# Reading a Binder Interface, Substitution by Substitution

The target is an outer membrane protein beta-barrel domain-containing protein from Bacteroidota.

Target sequence: MRTSLFGLVILMLCGNFVRAQVDTINKFRLTCGTGYFGDVTQFLKPGFNEPDYAKVNPAVRGKIHDGMNVWFRLGYNLKTGYIISGYCSMAAISYKINDPLALFWDEYLTDTYKIANVMFSKEIGKKKNRFSLGTGLVYRSYNHQDVDYPITPVYNQDNELIEVLMGLPEPYNLKMNDLGLVLNLEYSYRFNNRFMLGLSCSTNLIFDIGFETISVSPFIGCIF

Starting binder sequence: PLEEKLRFSASGLGSSDSKYGRYRRRRGGVKVADLDVEPDNSPQSAAVAQQLRVMAAQDIPELLNYRIKVEKEGDRIRIRFIPKPKQ

A model of the two together, with the target as the first chain:
Amino acid sequence: MRTSLFGLVILMLCGNFVRAQVDTINKFRLTCGTGYFGDVTQFLKPGFNEPDYAKVNPAVRGKIHDGMNVWFRLGYNLKTGYIISGYCSMAAISYKINDPLALFWDEYLTDTYKIANVMFSKEIGKKKNRFSLGTGLVYRSYNHQDVDYPITPVYNQDNELIEVLMGLPEPYNLKMNDLGLVLNLEYSYRFNNRFMLGLSCSTNLIFDIGFETISVSPFIGCIF
Amino acid sequence: PLEEKLRFSASGLGSSDSKYGRYRRRRGGVKVADLDVEPDNSPQSAAVAQQLRVMAAQDIPELLNYRIKVEKEGDRIRIRFIPKPKQ
Repeated sequence: MRTSLFGLVILMLCGNFVRAQVDTINKFRLTCGTGYFGDVTQFLKPGFNEPDYAKVNPAVRGKIHDGMNVWFRLGYNLKTGYIISGYCSMAAISYKINDPLALFWDEYLTDTYKIANVMFSKEIGKKKNRFSLGTGLVYRSYNHQDVDYPITPVYNQDNELIEVLMGLPEPYNLKMNDLGLVLNLEYSYRFNNRFMLGLSCSTNLIFDIGFETISVSPFIGCIF
Repeated sequence: PLEEKLRFSASGLGSSDSKYGRYRRRRGGVKVADLDVEPDNSPQSAAVAQQLRVMAAQDIPELLNYRIKVEKEGDRIRIRFIPKPKQ
């Protein structure tokens, strides 16, 4: 429900801005896109080539976990070729769990991302064909879905740990909010002075993690 | 205490496998320890043993002080910790 209302509000604003811009310089651009979204952290982790790390849940480790995003970007054209923009998106990836404790067989779990950035870009090109390179600050909210096995410690008479009993599985969600840097490369084709389509490629470098995600998204847009 | 550091998950991405921990040890990361862990012949016990090996290598070196036995008993996994003699 909120996503549908948000989409409707965006469409109404776009329509009103297009009409209002007939008498002004084309200063703004609005783009939206959807496409590939991948989490590369399990693929890039230290010790990826170490056999023992790869043996811990091979369905998860050493792989890119991917899915899709949907996003919007509102940009302001500063001077020739320079753009400052705001961006928001939602993305989801899925990963397969072969639960080795036999309680959840071959199920897919979902990680979700809510991403916002402010980006500064330089666009170059001739007439209809444009390329841009951008960088900026990103805020990312991450929810990792998993299943936890609680433990019960057992002590001897001297209060020394002698064993741990694993209990029944429980749902678990790890939520993390982090800042980072975005790097973006875009190609766009302008049909005219108002409309464009293109391909946007981005990666997020999250502080304390490193490179976390990549995205490759076709998009459409308008200038007004 | 040791029992407060142990966390087992279906994905194997508990606290010892978090995105933060592994990137912070990127170059020269600790090799999987020679953990003395003996699972029984169940696939569940083998998986628990592997999570313990990663924990010992990354976050919980205290595990190296034990001989560890992992057994599946019905629907539950039992992990026994037997202290090693000091060398």

Nothing here was measured in a laboratory: the structures are computed models, and each effect was called from a structure prediction model's own score for the interface.

## Round 1: R27K

The parent is always the best design so far, here the starting binder. Its R27, in the first helix, makes no lasting contact with the target. What does the substitution R27K do?

Prediction: The effect is neutral, and the parent stays. K27 also finds no lasting partner. Both side chains are positively charged, so a swap away from the target probably changes little.

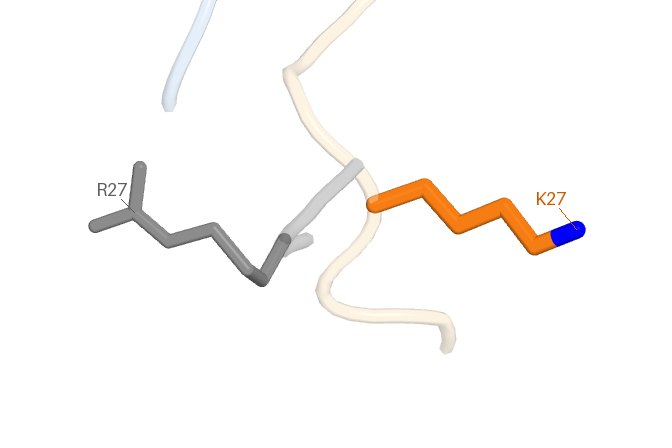
Close-up of R27K, with the old side chain in gray and the new one in orange; no target residue (blue) is close enough to be drawn. In every panel, a dashed line is a polar contact in that particular model; only those that persist from model to model count as bonds in the text.

## Round 2: K19P

The binder's K19 opens the first helix. It forms salt bridges with target D39 and E212 and lies against T41, Y142 and I209. What happens with K19P?

Prediction: Predicted binding is essentially unchanged, so the parent stays. P19 only grazes target L174, and the modelled pose shifts. Binder Q50 gains contact with Y53, while Y20 loses I209. The contacts don't explain why giving up two salt bridges costs so little.

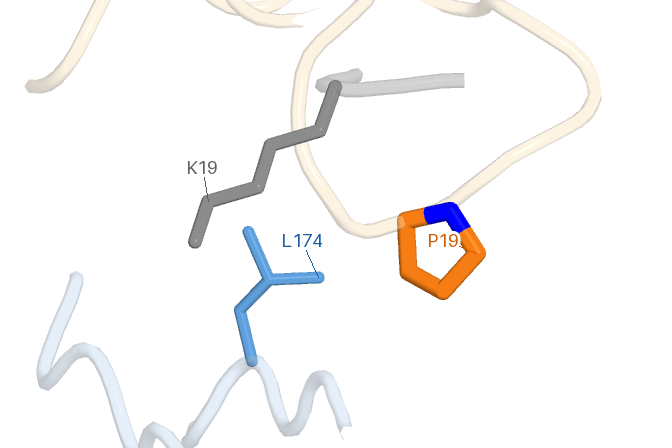
Close-up of K19P, with the old binder laid onto the new pose and target L174 drawn.

## Round 3: Y20R and R27K

Y20, in the first helix, touches target M176, D178, D208 and I209, with a hydrogen bond to D178. R27 still touches nothing steadily. What do Y20R and R27K do together?

Prediction: The predicted effect is positive, and both substitutions carry forward into a new parent. R20 forms salt bridges with D178 and D208 and keeps M176. The pose shifts, and K27 now reaches D39 and E212, the acids K19 held before, and hydrogen-bonds to Y113. A likely reason is charge: two basic residues now face acidic ones. R27K alone was neutral, so any benefit from it seems to depend on the new setting.

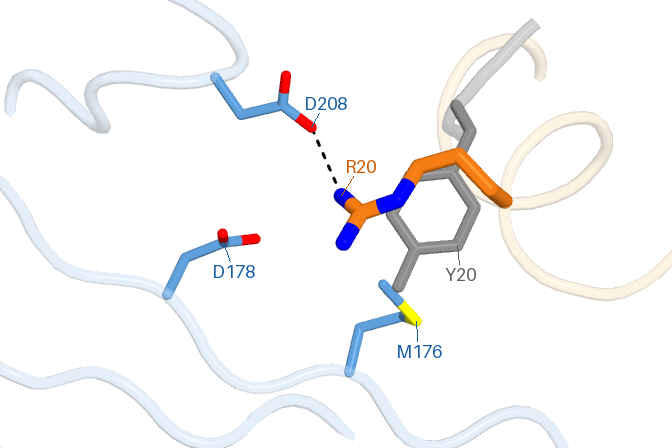
Close-up of Y20R, with the old binder laid onto the new pose and target M176, D178 and D208 drawn.

## Round 4: R20K and R80K

In the parent, R20 pairs with target D178 and D208 and touches M176. R80, on the third strand, lies along E163. Does lysine serve as well at both positions?

Prediction: Predicted binding is weaker, and the parent stays. The pose shifts: K20 takes up D39 and E212, the acids K27 held, while K80 hardly meets E163. R22 also loses its salt bridge with D148. Keeping the positive charge is apparently not enough here, though the two substitutions can't be separated.

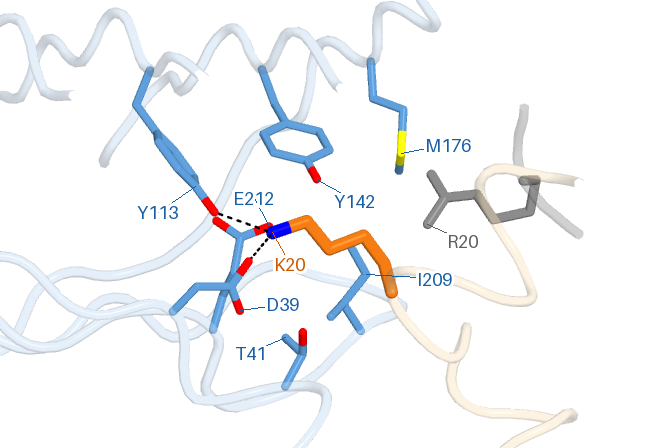
Close-up of R20K, with the old binder laid onto the new pose and target D39, T41, Y113, Y142, M176, I209 and E212 drawn.

## Round 5: R22H and F81Q

R22, in the first helix, forms salt bridges with target D146 and D148 and lies on Y172. F81, on the third strand, covers L161, I162, E163 and V164 and shares a backbone-to-backbone hydrogen bond with I162. What do R22H and F81Q do?

Prediction: The predicted effect is strongly negative, and the parent stays. H22 has no steady contact. Q81 keeps E163 and V164 but loses L161 and I162. Lost charge pairing and lost greasy contact may both matter; the round can't apportion the blame.

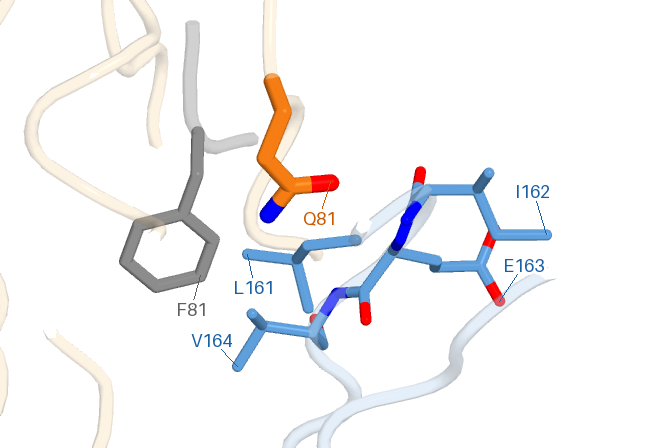
Close-up of F81Q, with target L161, I162, E163 and V164 drawn.

## Round 6: K19P

K19 now sits differently from round 2: it touches target L174 and M176, and its side chain hydrogen-bonds to the backbone of K175. What does K19P do in this parent?

Prediction: This time predicted binding is weaker, and the parent stays. P19 keeps only L174. The pose shifts, and salt bridges from R20 to D178 and from R22 to D148 disappear. Those lost charge pairs probably matter more than position 19's own contacts.

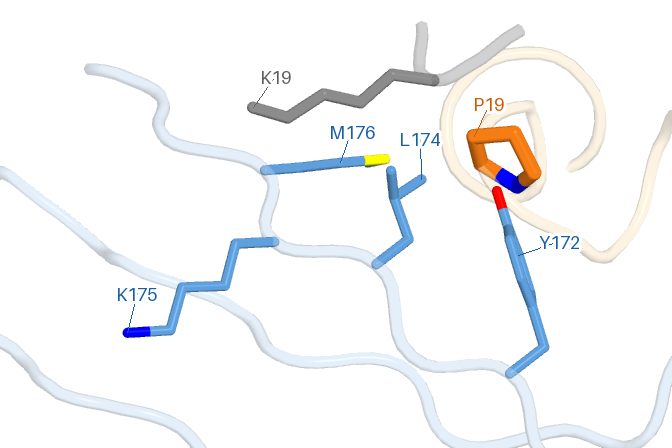
Close-up of K19P in the current parent, with target Y172, L174, K175 and M176 drawn.

## Round 7: R26L

R26, in the first helix, has a salt bridge with target D111, hydrogen bonds to H65, Y95 and Y142, and a backbone hydrogen bond to Q42. What follows from R26L?

Prediction: The predicted effect is positive, and R26L joins Y20R and R27K in the new parent. L26 keeps the backbone bond to Q42 and rests on Y142 and H144. The contact list alone doesn't explain a gain after so many polar contacts vanish; perhaps an uncharged side chain is easier to bury here.

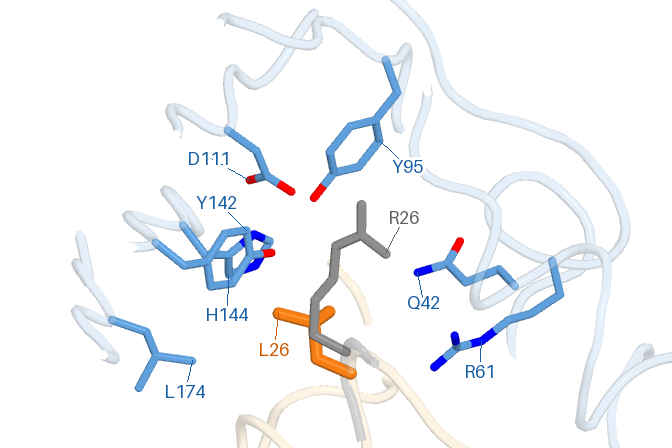
Close-up of R26L, with target Q42, R61, Y95, D111, Y142, H144 and L174 drawn.

## Round 8: F8P

F8, in the binder's opening loop, shares a backbone-to-backbone hydrogen bond with target Y149 and lies against I151 and M166. What does F8P do?

Prediction: Predicted binding is much weaker, and the parent stays. P8 only brushes D148 and Y149, the backbone bond is gone, and the pose shifts. Proline is smaller than phenylalanine and lacks its aromatic ring, which probably leaves I151 and M166 uncovered.

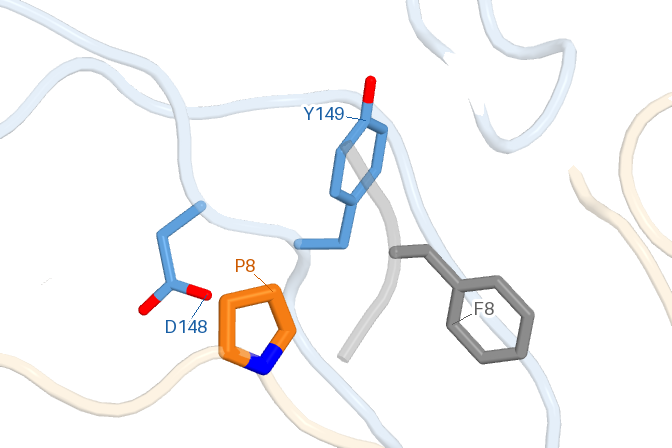
Close-up of F8P, with the old binder laid onto the new pose and target D148 and Y149 drawn.

## Round 9: G28N and K31L

Both positions lie in the loop after the first helix. G28 has no steady contact, and K31 merely grazes target E50. What do G28N and K31L do?

Prediction: The predicted effect is strongly negative, and the parent stays. N28 touches nothing steadily, and L31 only skims E50 and Y53. The damage shows elsewhere: the pose shifts and R20 loses its salt bridge with D208. The local contacts don't say which substitution is responsible.

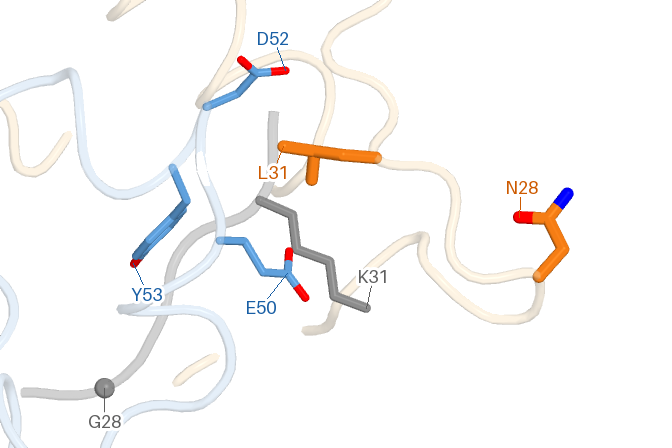
Close-up of K31L and G28N, with the old binder laid onto the new pose and target E50, D52 and Y53 drawn.

## Round 10: A10I

A10, in the opening loop, shares a backbone-to-backbone hydrogen bond with target V147. Does the larger side chain of A10I help?

Prediction: Predicted binding is much weaker, so the parent stays. I10 does reach Y149, I151 and M166, but the bond with V147 is lost and the pose shifts. Salt bridges from R20 to D208 and R22 to D146 go too. The extra bulk probably doesn't fit the original arrangement.

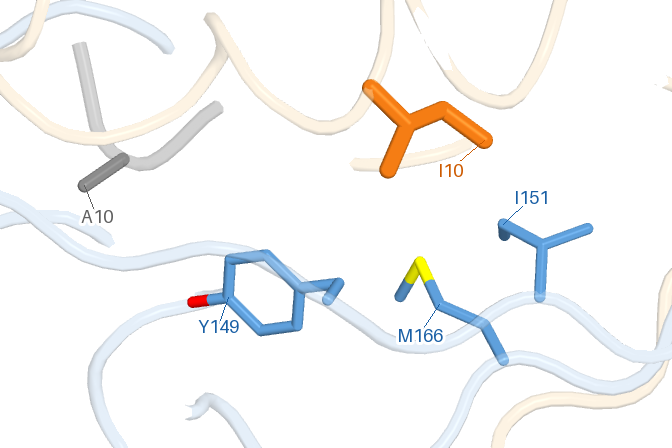
Close-up of A10I, with the old binder laid onto the new pose and target Y149, I151 and M166 drawn.

## Round 11: L2K and R24Y

L2, near the start of the binder, touches target L161. R24, in the first helix, pairs with D208. What do L2K and R24Y do?

Prediction: The predicted effect is negative, and the parent stays. K2 loses L161. Y24 touches D208 and I209 but, being uncharged, gives up the salt bridge. R20 also loses its pairing with D208. Either substitution could contribute.

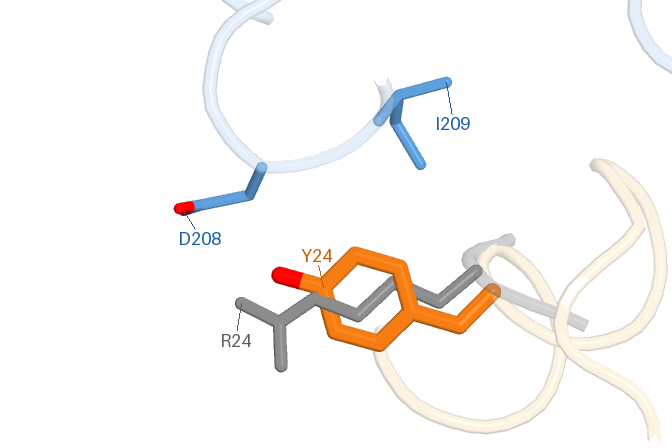
Close-up of R24Y, with target D208 and I209 drawn.

## Round 12: R22V and R24H

R22 pairs with target D146 and D148 and lies on Y172; R24 pairs with D208. What do R22V and R24H do?

Prediction: Predicted binding is weaker, and the parent stays. V22 only skims L174, while H24 still touches D208 and hydrogen-bonds to it. Valine can't replace arginine's charge, a plausible cause, but the effect of R24H isn't isolated.

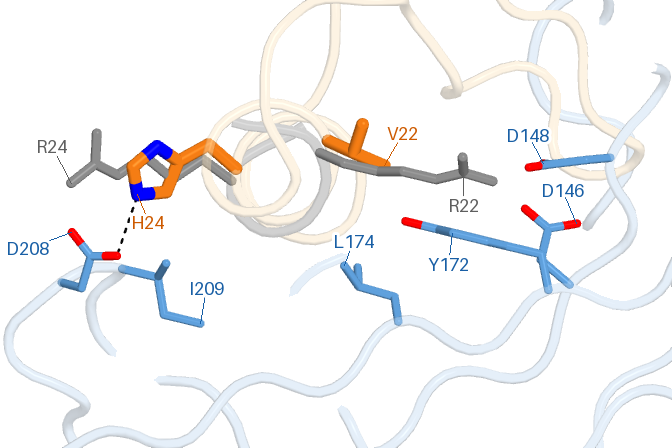
Close-up of R22V and R24H, with target D146, D148, Y172, L174, D208 and I209 drawn.

## Round 13: E3K and V30I

E3, in the opening loop, touches target P153, Y155 and L161 and hydrogen-bonds to Y155. V30, in the loop after the first helix, rests on Y53. What do E3K and V30I do?

Prediction: The predicted effect is negative, and the parent stays. K3 keeps only P153, while I30 holds Y53 and adds R61. The lost contacts at position 3 are the likelier cause, though the pair was tried only together.

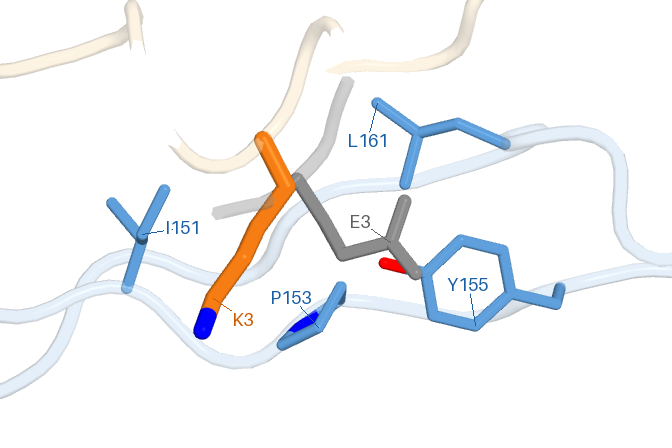
Close-up of E3K, with target I151, P153, Y155 and L161 drawn.

## Round 14: V54T and F81V

V54, in the second helix, has no steady contact in this parent. F81 covers target L161, I162, E163 and V164 and bonds to I162 through the backbone. What do V54T and F81V do?

Prediction: Predicted binding is about the same, and the parent stays. T54 still touches nothing steadily. V81 keeps L161, I162 and the backbone bond, so a smaller greasy side chain appears to suffice.

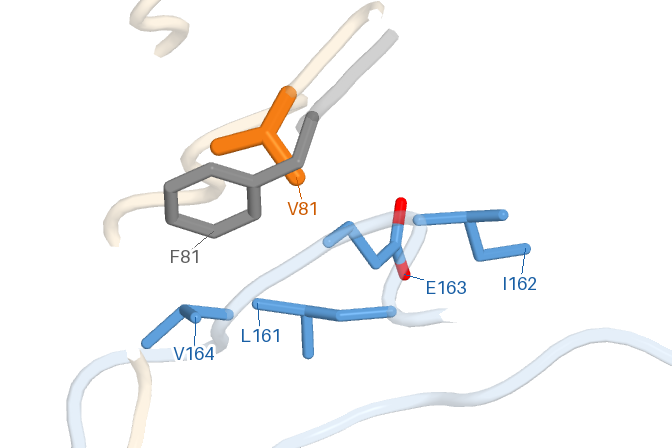
Close-up of F81V, with target L161, I162, E163 and V164 drawn.

## Round 15: R20M and V30L

R20 pairs with target D178 and D208 and touches M176; V30 rests on Y53. What do R20M and V30L do?

Prediction: The predicted effect is negative, and the parent stays. M20 keeps M176 but, without a charge, loses both salt bridges. L30 still rests on Y53. The lost charge is a reasonable suspect, not a proven one.

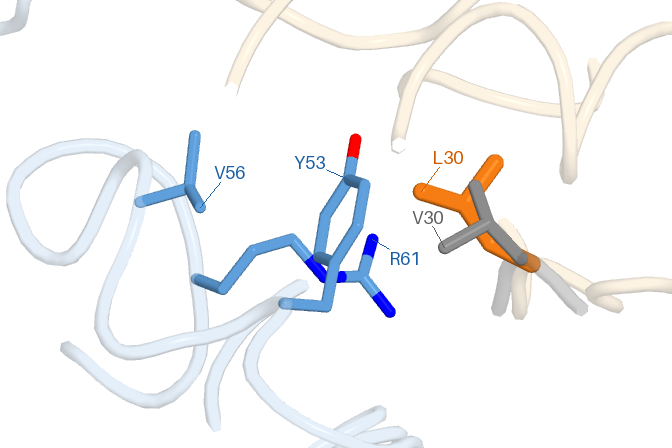
Close-up of V30L, with target Y53, V56 and R61 drawn.

## Round 16: R22A and F81Y

R22 pairs with target D146 and D148, and F81 covers the stretch from L161 to V164. What do R22A and F81Y do?

Prediction: Predicted binding is weaker, and the parent stays. Y81 keeps every contact F81 had, including the backbone bond. A22 loses both salt bridges and only grazes L174, so the missing charge at position 22 is the likelier cause.

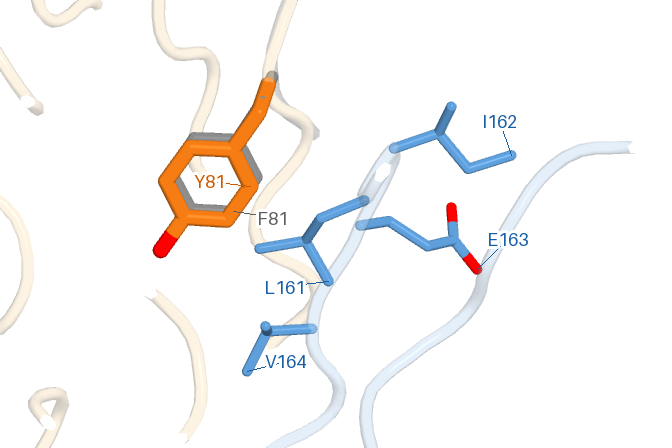
Close-up of F81Y, with target L161, I162, E163 and V164 drawn.

## Round 17: R20Y and K27L

R20 pairs with target D178 and D208. K27 pairs with D39 and E212 and hydrogen-bonds to Y113. What do R20Y and K27L do?

Prediction: The predicted effect is strongly negative, and the parent stays. Y20 keeps only M176, L27 has no steady contact, and the pose shifts. Two uncharged residues now stand where two basic ones met acids, which probably explains much of the loss.

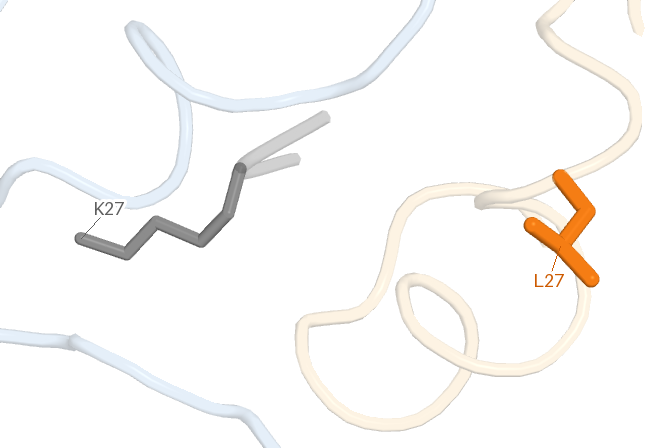
Close-up of K27L, with the old binder laid onto the new pose; no target residue is close enough to be drawn.

## Round 18: G12D and K27H

G12, in the opening loop, just meets target N57, while K27 holds D39, E212 and Y113. What do G12D and K27H do?

Prediction: Predicted binding is much weaker, and the parent stays. Neither D12 nor H27 has a steady contact. The pose shifts, and K19 picks up D39 and Y113, but R22 loses both its salt bridges. Losing the lysine's charge contacts probably hurts, though G12D may contribute.

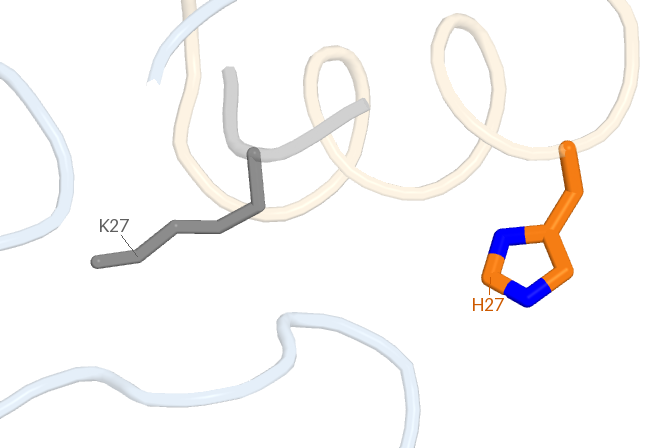
Close-up of K27H, with the old binder laid onto the new pose; no target residue is close enough to be drawn.

## The final design

The best design is the parent from round 7, carrying Y20R, R26L and R27K. Its predicted binding is far stronger than that of the starting binder.

Final binder sequence: PLEEKLRFSASGLGSSDSKRGRYRRLKGGVKVADLDVEPDNSPQSAAVAQQLRVMAAQDIPELLNYRIKVEKEGDRIRIRFIPKPKQ

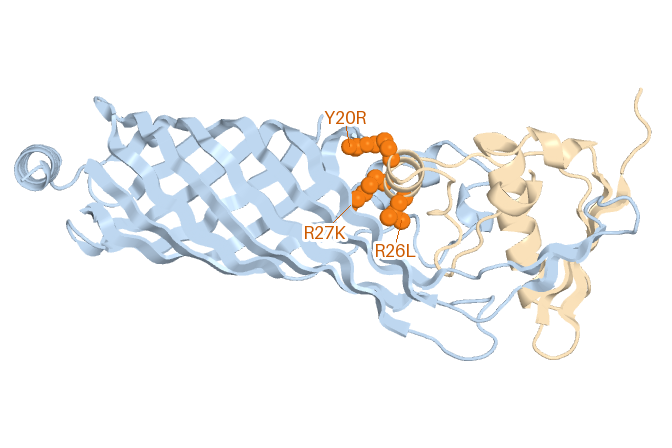
The whole final complex, with the target in pale blue, the binder in pale orange, and the side chains that differ from the start as orange spheres.

## What this target wants from a binder

The predictions favor a first helix whose basic residues meet the target's acids. Arginine suits position 20, facing D178 and D208, and position 22, facing D146 and D148. Every replacement tried there in the improved parents came out worse, though always alongside another substitution. Lysine suits position 27, near D39, E212 and Y113; leucine and histidine accompanied large losses, again in pairs. Arginine at 24, beside D208, looks useful, but its role was never isolated.

Charge is not wanted everywhere. At position 26, leucine against Y142 and H144 is predicted to beat arginine, and that substitution was tested alone.

The opening loop needs its backbone bonds to the target: phenylalanine at 8 and small alanine at 10 are favored over proline and isoleucine, both tested alone with large predicted losses. On the third strand, position 81 seems to want a greasy side chain over L161 and I162. Valine appears to be enough, while glutamine came with a large loss shared with R22H.

The predictions therefore advise against removing positive charge opposite the acids, breaking the opening loop's backbone pairing, or assuming that a substitution acts only locally. K19P was neutral in one parent and harmful in the next.